The target was a winged helix-turn-helix domain-containing protein from Oscillospiraceae.

Target sequence: YLPDLLTFGAVTLNRSTYQLLYQGRDQALSGKEFQLLEMMMQAPGSIIPTERFITHLWGWDTNVDTSVVWVHISNLRKKIAALGAPLEIRFVRNAGYVLEDKA

Starting minibinder: QSEIEELINEMKNLKGLSKDELAEIFDYAWNISNDLKARGDKKAEKFSKIVEKYAGYFSYAVDQGLSAKDILEDFKKEVEKLQ

The two are predicted to dock like this:
């Protein structure tokens, strides 16, 4: 069996190790960062509302602010940049986030 | 650049902003940074470094429950220097 791998363009997410891989380099993701990126990779080209991230990561009856989601998005953006990976997490005003392949 | 000017204008109208509203400013700034890079804009490198720096400060402030007041003012000032 292959490891649980998700691919998006030239980038691979290892669901067993929480590692993001690109061209032989890797970055370890936190649990929240992993869940955010996994959700986006499973919905390629689709805008995911910020409230859906909140519900998925923290549950239905929580008062988590959107700025808390943004913290994890910001950390993901840094790790993607550190890999030199051609991915963009794009914000769509009044809608949410979408993962784009920029290769 | 017209996107950078639009960002500056949004920051002029943001007195008393919540952390959620400031997070959207940084989300928009990241979009601009990537758009500038994609078209080879000469300001792209400097702008992206400013965005990374202040997004990092803001992320820490949200994570630690600290005030973000000075972060927006300093970010705005640095972006204005590019004009």
């Amino acid at each position: 069996y292959l490891p649980d791998l998700l691919t998006f363009g030239a980038v691979t997410l290892n669901r067993s190790t929480y590692q993001l891989l690109y061209q032989g380099r890797d970055q370890a993701l936190s649990g929240k960062e992993f869940q955010l990126l996994e959700m986006m990779m499973q919905a390629p080209g689709s805008i995911i509302p910020t409230e859906r991230f909140i519900t998925h990561l923290w549950g239905w009856d929580t008062n988590v602010d959107t700025s808390v989601v943004w913290v994890h998005i910001s950390n993901l953006r840094k790790k993607i940049a550190a890999l030199g990976a051609p991915l963009e997490i794009r914000f769509v005003r009044n809608a949410g986030y979408v993962l784009e392949d920029k290769a | 650049q017209s996107e950078i000017e639009e960002l500056i204008n949004e920051m002029k109208n943001l007195k008393g902003l919540s952390k959620d509203e400031l997070a959207e400013i940084f989300d928009y700034a990241w979009n601009i940074s990537n758009d500038l890079k994609a078209r080879g804009d000469k300001k792209a490198e400097k702008f992206s470094k400013i965005v990374e720096k202040y997004a990092g400060y803001f992320s820490y402030a949200v994570d630690q429950g600290l005030s973000a007041k000075d972060i927006l003012e300093d970010f705005k000032k640095e972006v204005e220097k590019l004009q």

Every structure and every change in binding described here was computed, not measured.

Here's my read on Ala23→Val in the binder: probably a loss in predicted affinity against the starting design, our first reference. Both side chains reached from helix 2 to the target's Ser67 and Trp70. With valine, the binder's Lys19 came against Ser67, while its Asp20 lost packing and a backbone hydrogen bond with target Thr66. I suspect the branched side chain nudged this end of the helix out of place.

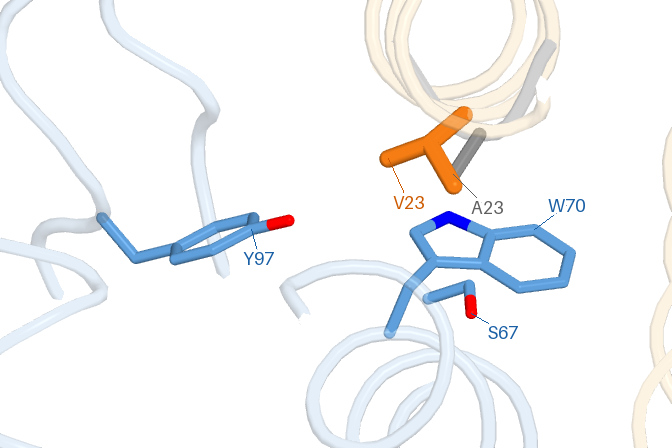
Ala23→Val, with the old side chain in gray, the new one in orange, and target Ser67, Trp70 and Tyr97 in blue. In every panel, a dashed line is a polar contact in that particular model; only those that persist from model to model count as bonds in the text.

The complex with the Glu10→Leu variant was predicted to be less tight than the reference. Glutamate had reached from helix 1 to form a salt bridge with target Arg93. Leucine hardly met the arginine, so the lost charge pair was the likely cost.

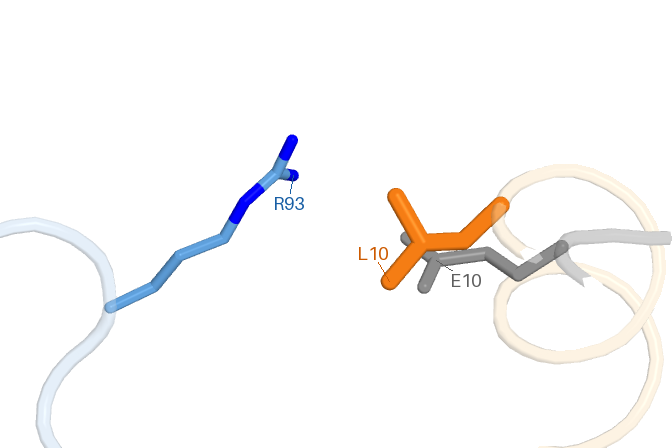
Glu10→Leu beside target Arg93.

Honestly, the Glu24→Phe mutant looked like a step backward in the model. This helix 2 position kept its packing on target Phe91 and added some on Arg93, while binder Asp20 lost a hydrogen bond to target Ser67. Perhaps an acid suited the neighborhood of that arginine better than a ring did.

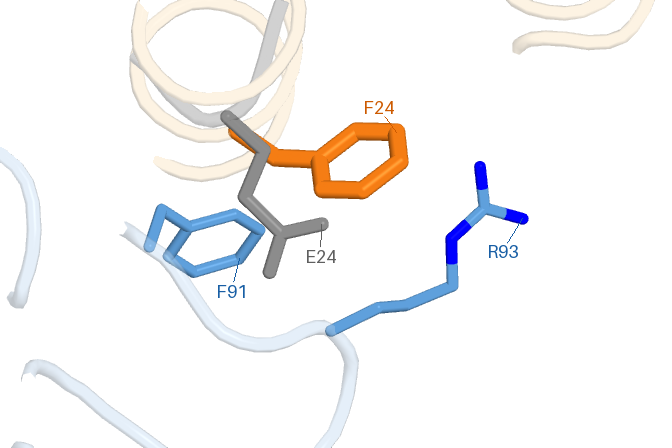
Glu24→Phe with target Phe91 and Arg93.

With Phe26→Asp, the binder was expected to grip the target far worse. The helix 2 phenylalanine had lain against target Trp70, and after the swap no reliable binding arrangement emerged. A small, charged group was presumably a poor partner for the broad indole ring.

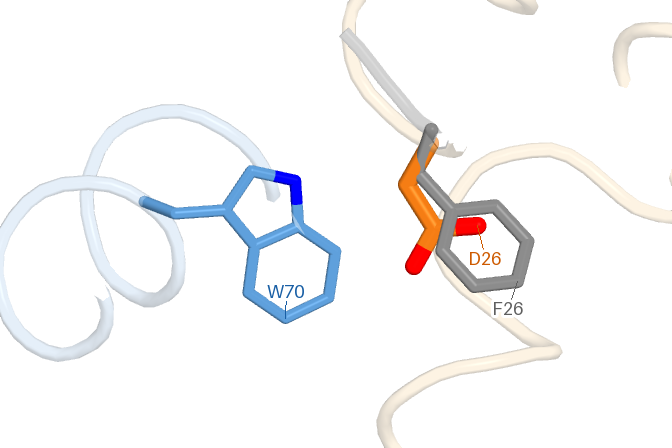
Phe26→Asp next to target Trp70.

My read on Asp20→Asn was probably no real difference in predicted affinity, and the reference stayed. Early in helix 2, asparagine preserved the hydrogen bonds to target Thr66 and Ser67, and packed against target Asp65 where two negative charges had been close. That repulsion had apparently cost little.

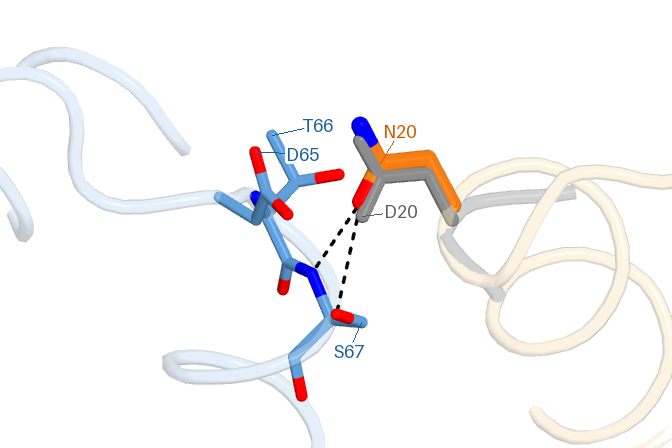
Asp20→Asn with target Asp65, Thr66 and Ser67.

The Ile71→Val variant was computed to bind about as tightly as the reference and was not kept. This binder position lay in helix 4, where neither side chain made a lasting contact with the target.

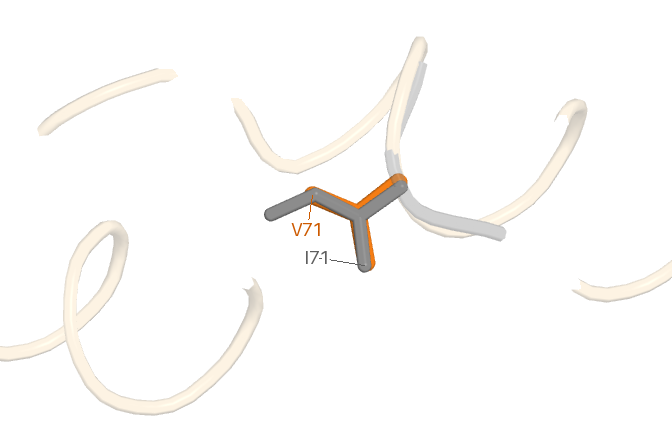
Ile71→Val, with no target residue near enough to draw.

The Ala23→Gly mutant looked like a setback in the prediction. Alanine's packing on target Ser67 and Trp70 gave way to a backbone hydrogen bond to Trp70. Binder Tyr28 picked up target Phe91 and Arg93, but binder Asp20 lost part of its hold on Thr66 and Ser67. Since valine had also fared worse, a methyl group seemed the best fit here.

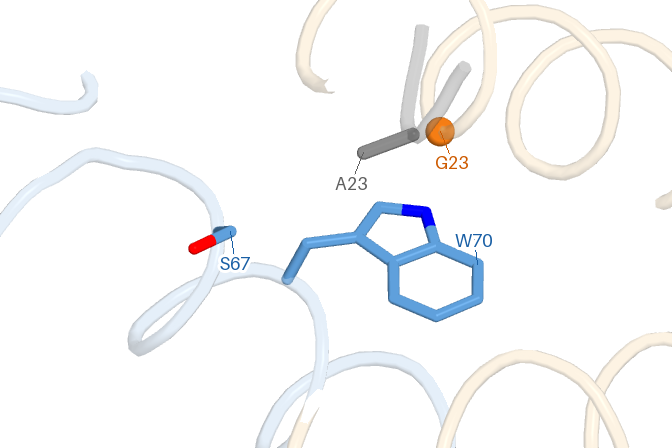
Ala23→Gly beside target Ser67 and Trp70.

With Tyr28→Trp, the modelled grip was about the same, so tyrosine stayed. From this spot on helix 2, either ring only grazed target Phe91 and Arg93, and the larger one found nothing more to hold.

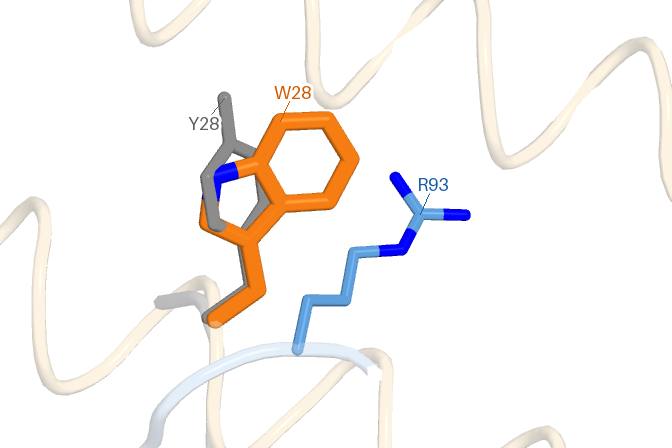
Tyr28→Trp near target Arg93.

Here's my read on Asp27→Lys: probably a large loss in predicted affinity. In the middle of helix 2, aspartate had formed a salt bridge with target Arg77, hydrogen-bonded to Trp70 and Tyr97, and packed against Phe91 and Tyr97. The lysine variant could not be placed with confidence, plausibly because it brought a long, positive side chain into a crowded site beside an arginine.

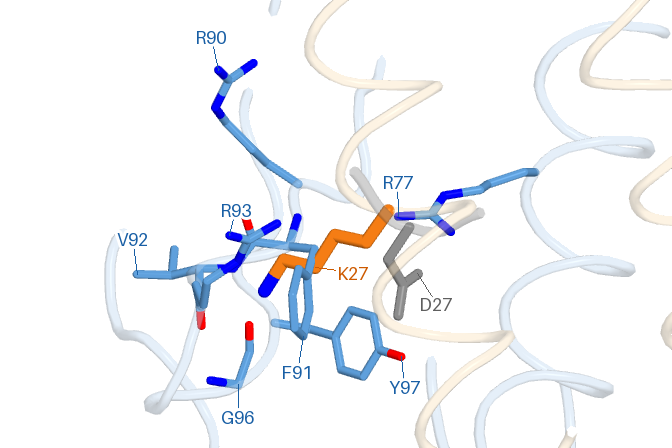
Asp27→Lys laid onto the earlier design's pose, among target residues including Arg77, Phe91 and Tyr97.

The complex with the Phe26→Ile variant was predicted to be far weaker than the reference. Isoleucine still touched target Trp70, but binder Asp20 lost its packing on target Thr66 and its hydrogen bonds to the backbone of Thr66 and Ser67. Being hydrophobic seemed insufficient, and I would guess the ring's size and flat shape mattered.

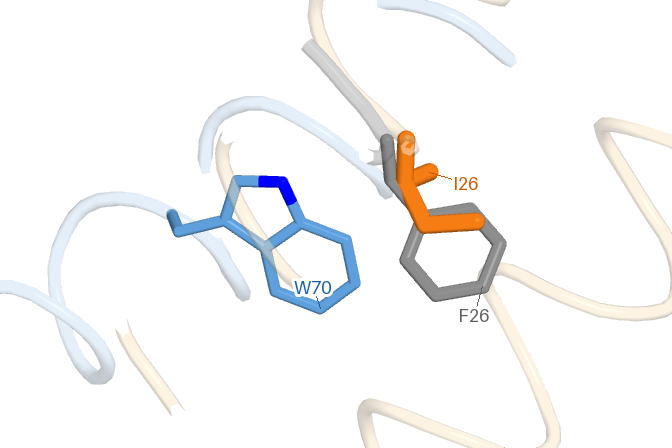
Phe26→Ile against target Trp70.

Honestly, the Lys19→His mutant looked like an improvement in predicted binding, and it became the reference. Near the start of helix 2, histidine only brushed target Ser67, just as lysine had. The contacts did not explain the gain.

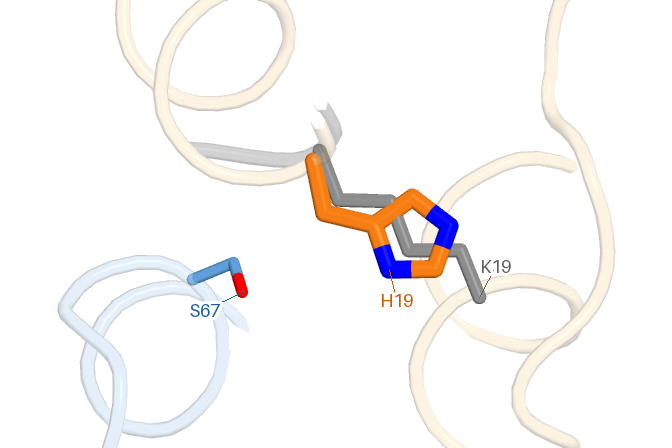
Lys19→His near target Ser67.

With Ala23→Asn and Gly56→Gln together, the binder was predicted to grip far worse than the new reference. Asn23 packed on target Trp70 and made a backbone hydrogen bond to it, but let go of Ser67. Binder Asp27 gained a hydrogen bond to Trp70, while binder Asp20 again lost contacts with target Thr66 and Ser67. Position 56, in helix 3, scarcely reached target Lys78 before or after. The earlier swaps at position 23 made me suspect the asparagine, though this pair could not establish that.

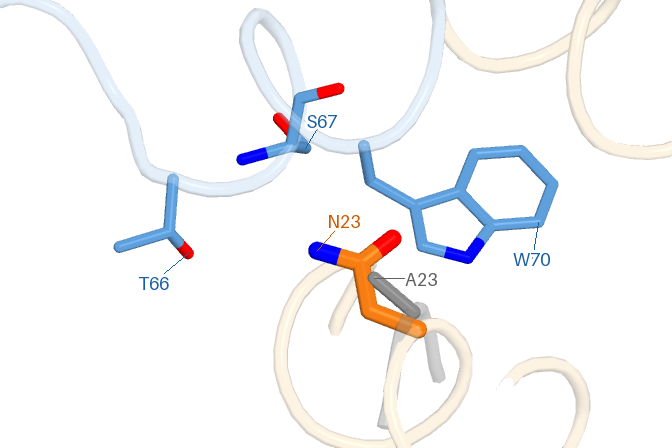
Ala23→Asn with target Thr66, Ser67 and Trp70.

My read on Asp20→Ser plus Tyr28→Leu was a probable gain in computed affinity, and both joined His19 in the reference. Serine gave up the hydrogen bonds to target Thr66 and Ser67, and also removed the negative charge beside Asp65. Leucine settled onto target Phe91 and Arg93, which tyrosine had only skimmed. Either swap or both could have helped. The Asp20 hydrogen bonds were evidently dispensable here, which made me wary of blaming earlier losses on them.

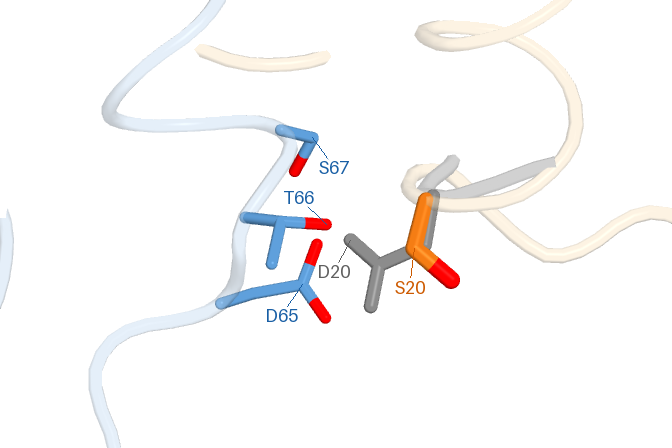
Asp20→Ser with target Asp65, Thr66 and Ser67.

The Phe26→Glu variant was modelled as binding far less tightly than the reference. Glutamate still lay against target Trp70 and added a hydrogen bond to Ser74, but the binder's Ala23, Leu28 and Ala55 lost their packing on target Ser67, Arg93 and Trp70, respectively. Taken with aspartate and isoleucine, this suggested that the phenyl ring helped seat the wider interface.

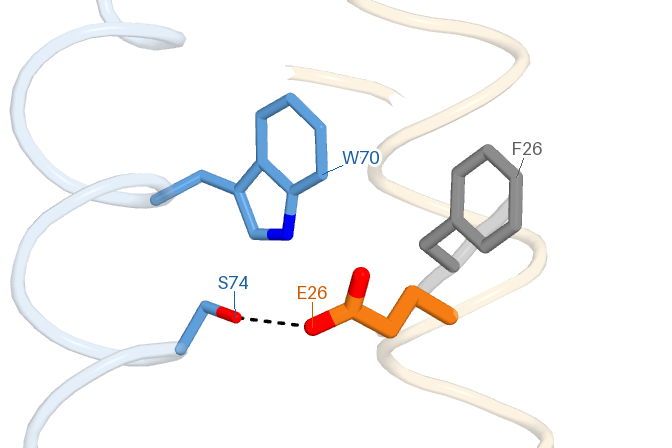
Phe26→Glu with target Trp70 and Ser74.

The mutant carrying Asp27→Asn and Asn34→Val looked like a wash in the prediction, and neither swap was kept. Asn27 replaced the salt bridge to target Arg77 with a hydrogen bond and retained the contacts with Phe91 and Tyr97. Further along helix 2, Val34 packed on target Glu88 without the former hydrogen bond. Binder Leu28 slipped off target Arg93, and binder Asp35 no longer sat near Glu88's like charge. Position 27 may tolerate a neutral group of similar shape, although the swaps could have offset each other.

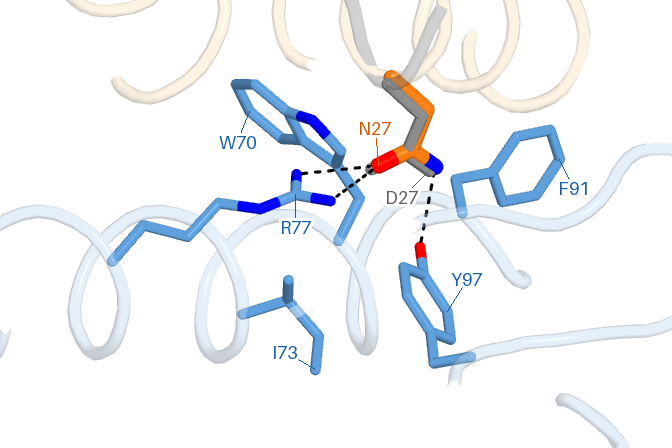
Asp27→Asn among target Trp70, Ile73, Arg77, Phe91 and Tyr97.

With Asn31→Pro and Ser59→Met, the predicted grip was far worse. Asn31 had packed on target Arg90 and hydrogen-bonded to the backbone of Phe91, whereas proline merely grazed Glu88. Binder Leu28 and Asn34 lost their packing on the target too. In helix 3, Met59 kept serine's contact with target Trp70 and added target Val71. Proline lacks the backbone NH that a helix relies on, so I suspected a distorted helix 2, but neither swap was tested alone.

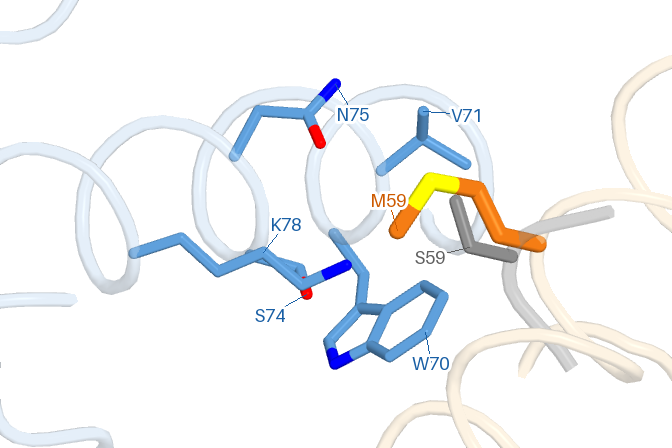
Ser59→Met with target Trp70, Val71, Ser74, Asn75 and Lys78.

Here's my read on Gly56→Asp: probably no real change in predicted affinity, so the reference stood. Aspartate made a salt bridge with target Lys78, which glycine had hardly approached. The pairing may have repaid only the cost of taking both charges partly out of water.

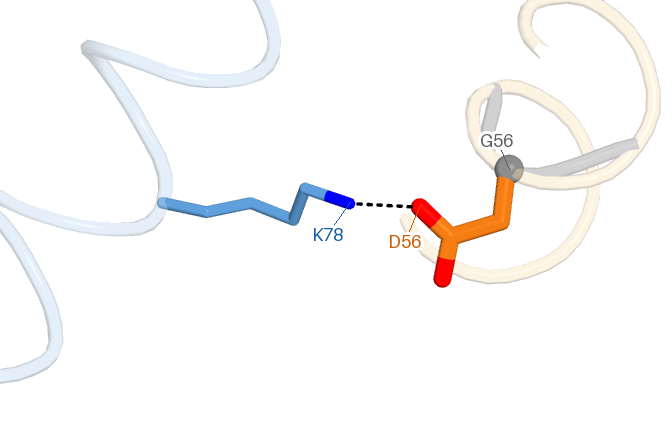
Gly56→Asp beside target Lys78.

The best design overall carried Lys19→His, Asp20→Ser and Tyr28→Leu. It was predicted to bind far better than the starting design, and its interface was modelled with confidence.

Final sequence: QSEIEELINEMKNLKGLSHSELAEIFDLAWNISNDLKARGDKKAEKFSKIVEKYAGYFSYAVDQGLSAKDILEDFKKEVEKLQ

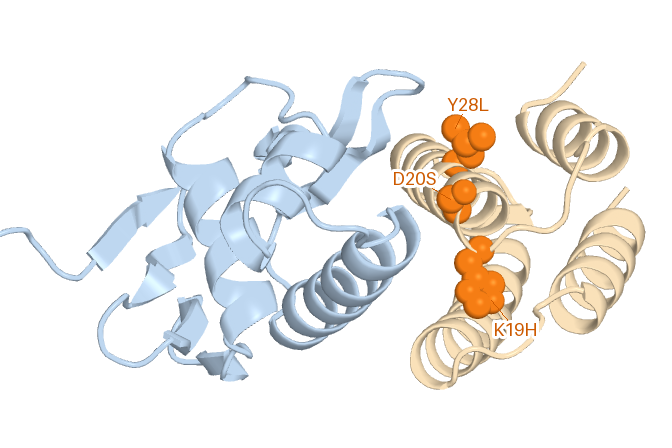
The whole final complex, with the target in pale blue, the binder in pale orange, and the side chains that differ from the start as orange spheres.

The predictions favored a binder that surrounded target Trp70, using Ala23 and Phe26 from helix 2 and Ala55, Phe58 and Ser59 from helix 3. Position 26 wanted its aromatic ring, and position 23 did best with alanine. Binder position 27 suited a short hydrogen-bonding side chain facing target Arg77 and Tyr97, either aspartate or possibly asparagine. Near target Arg93, the models preferred acids at binder positions 10 and 24, both of which formed salt bridges with it in the final complex. Binder Leu28 packed on target Phe91 and Arg93, and binder Asn31 held the backbone of Phe91. Leu28 was favored together with Ser20, and His19 for reasons the contacts left open.

The swaps to avoid, by these predictions, were an acidic or branched aliphatic side chain at 26, lysine at 27, anything larger or smaller than alanine at 23, hydrophobic replacements for the acids at 10 and 24, and probably proline within helix 2. An added contact, even a salt bridge, did not reliably improve predicted binding.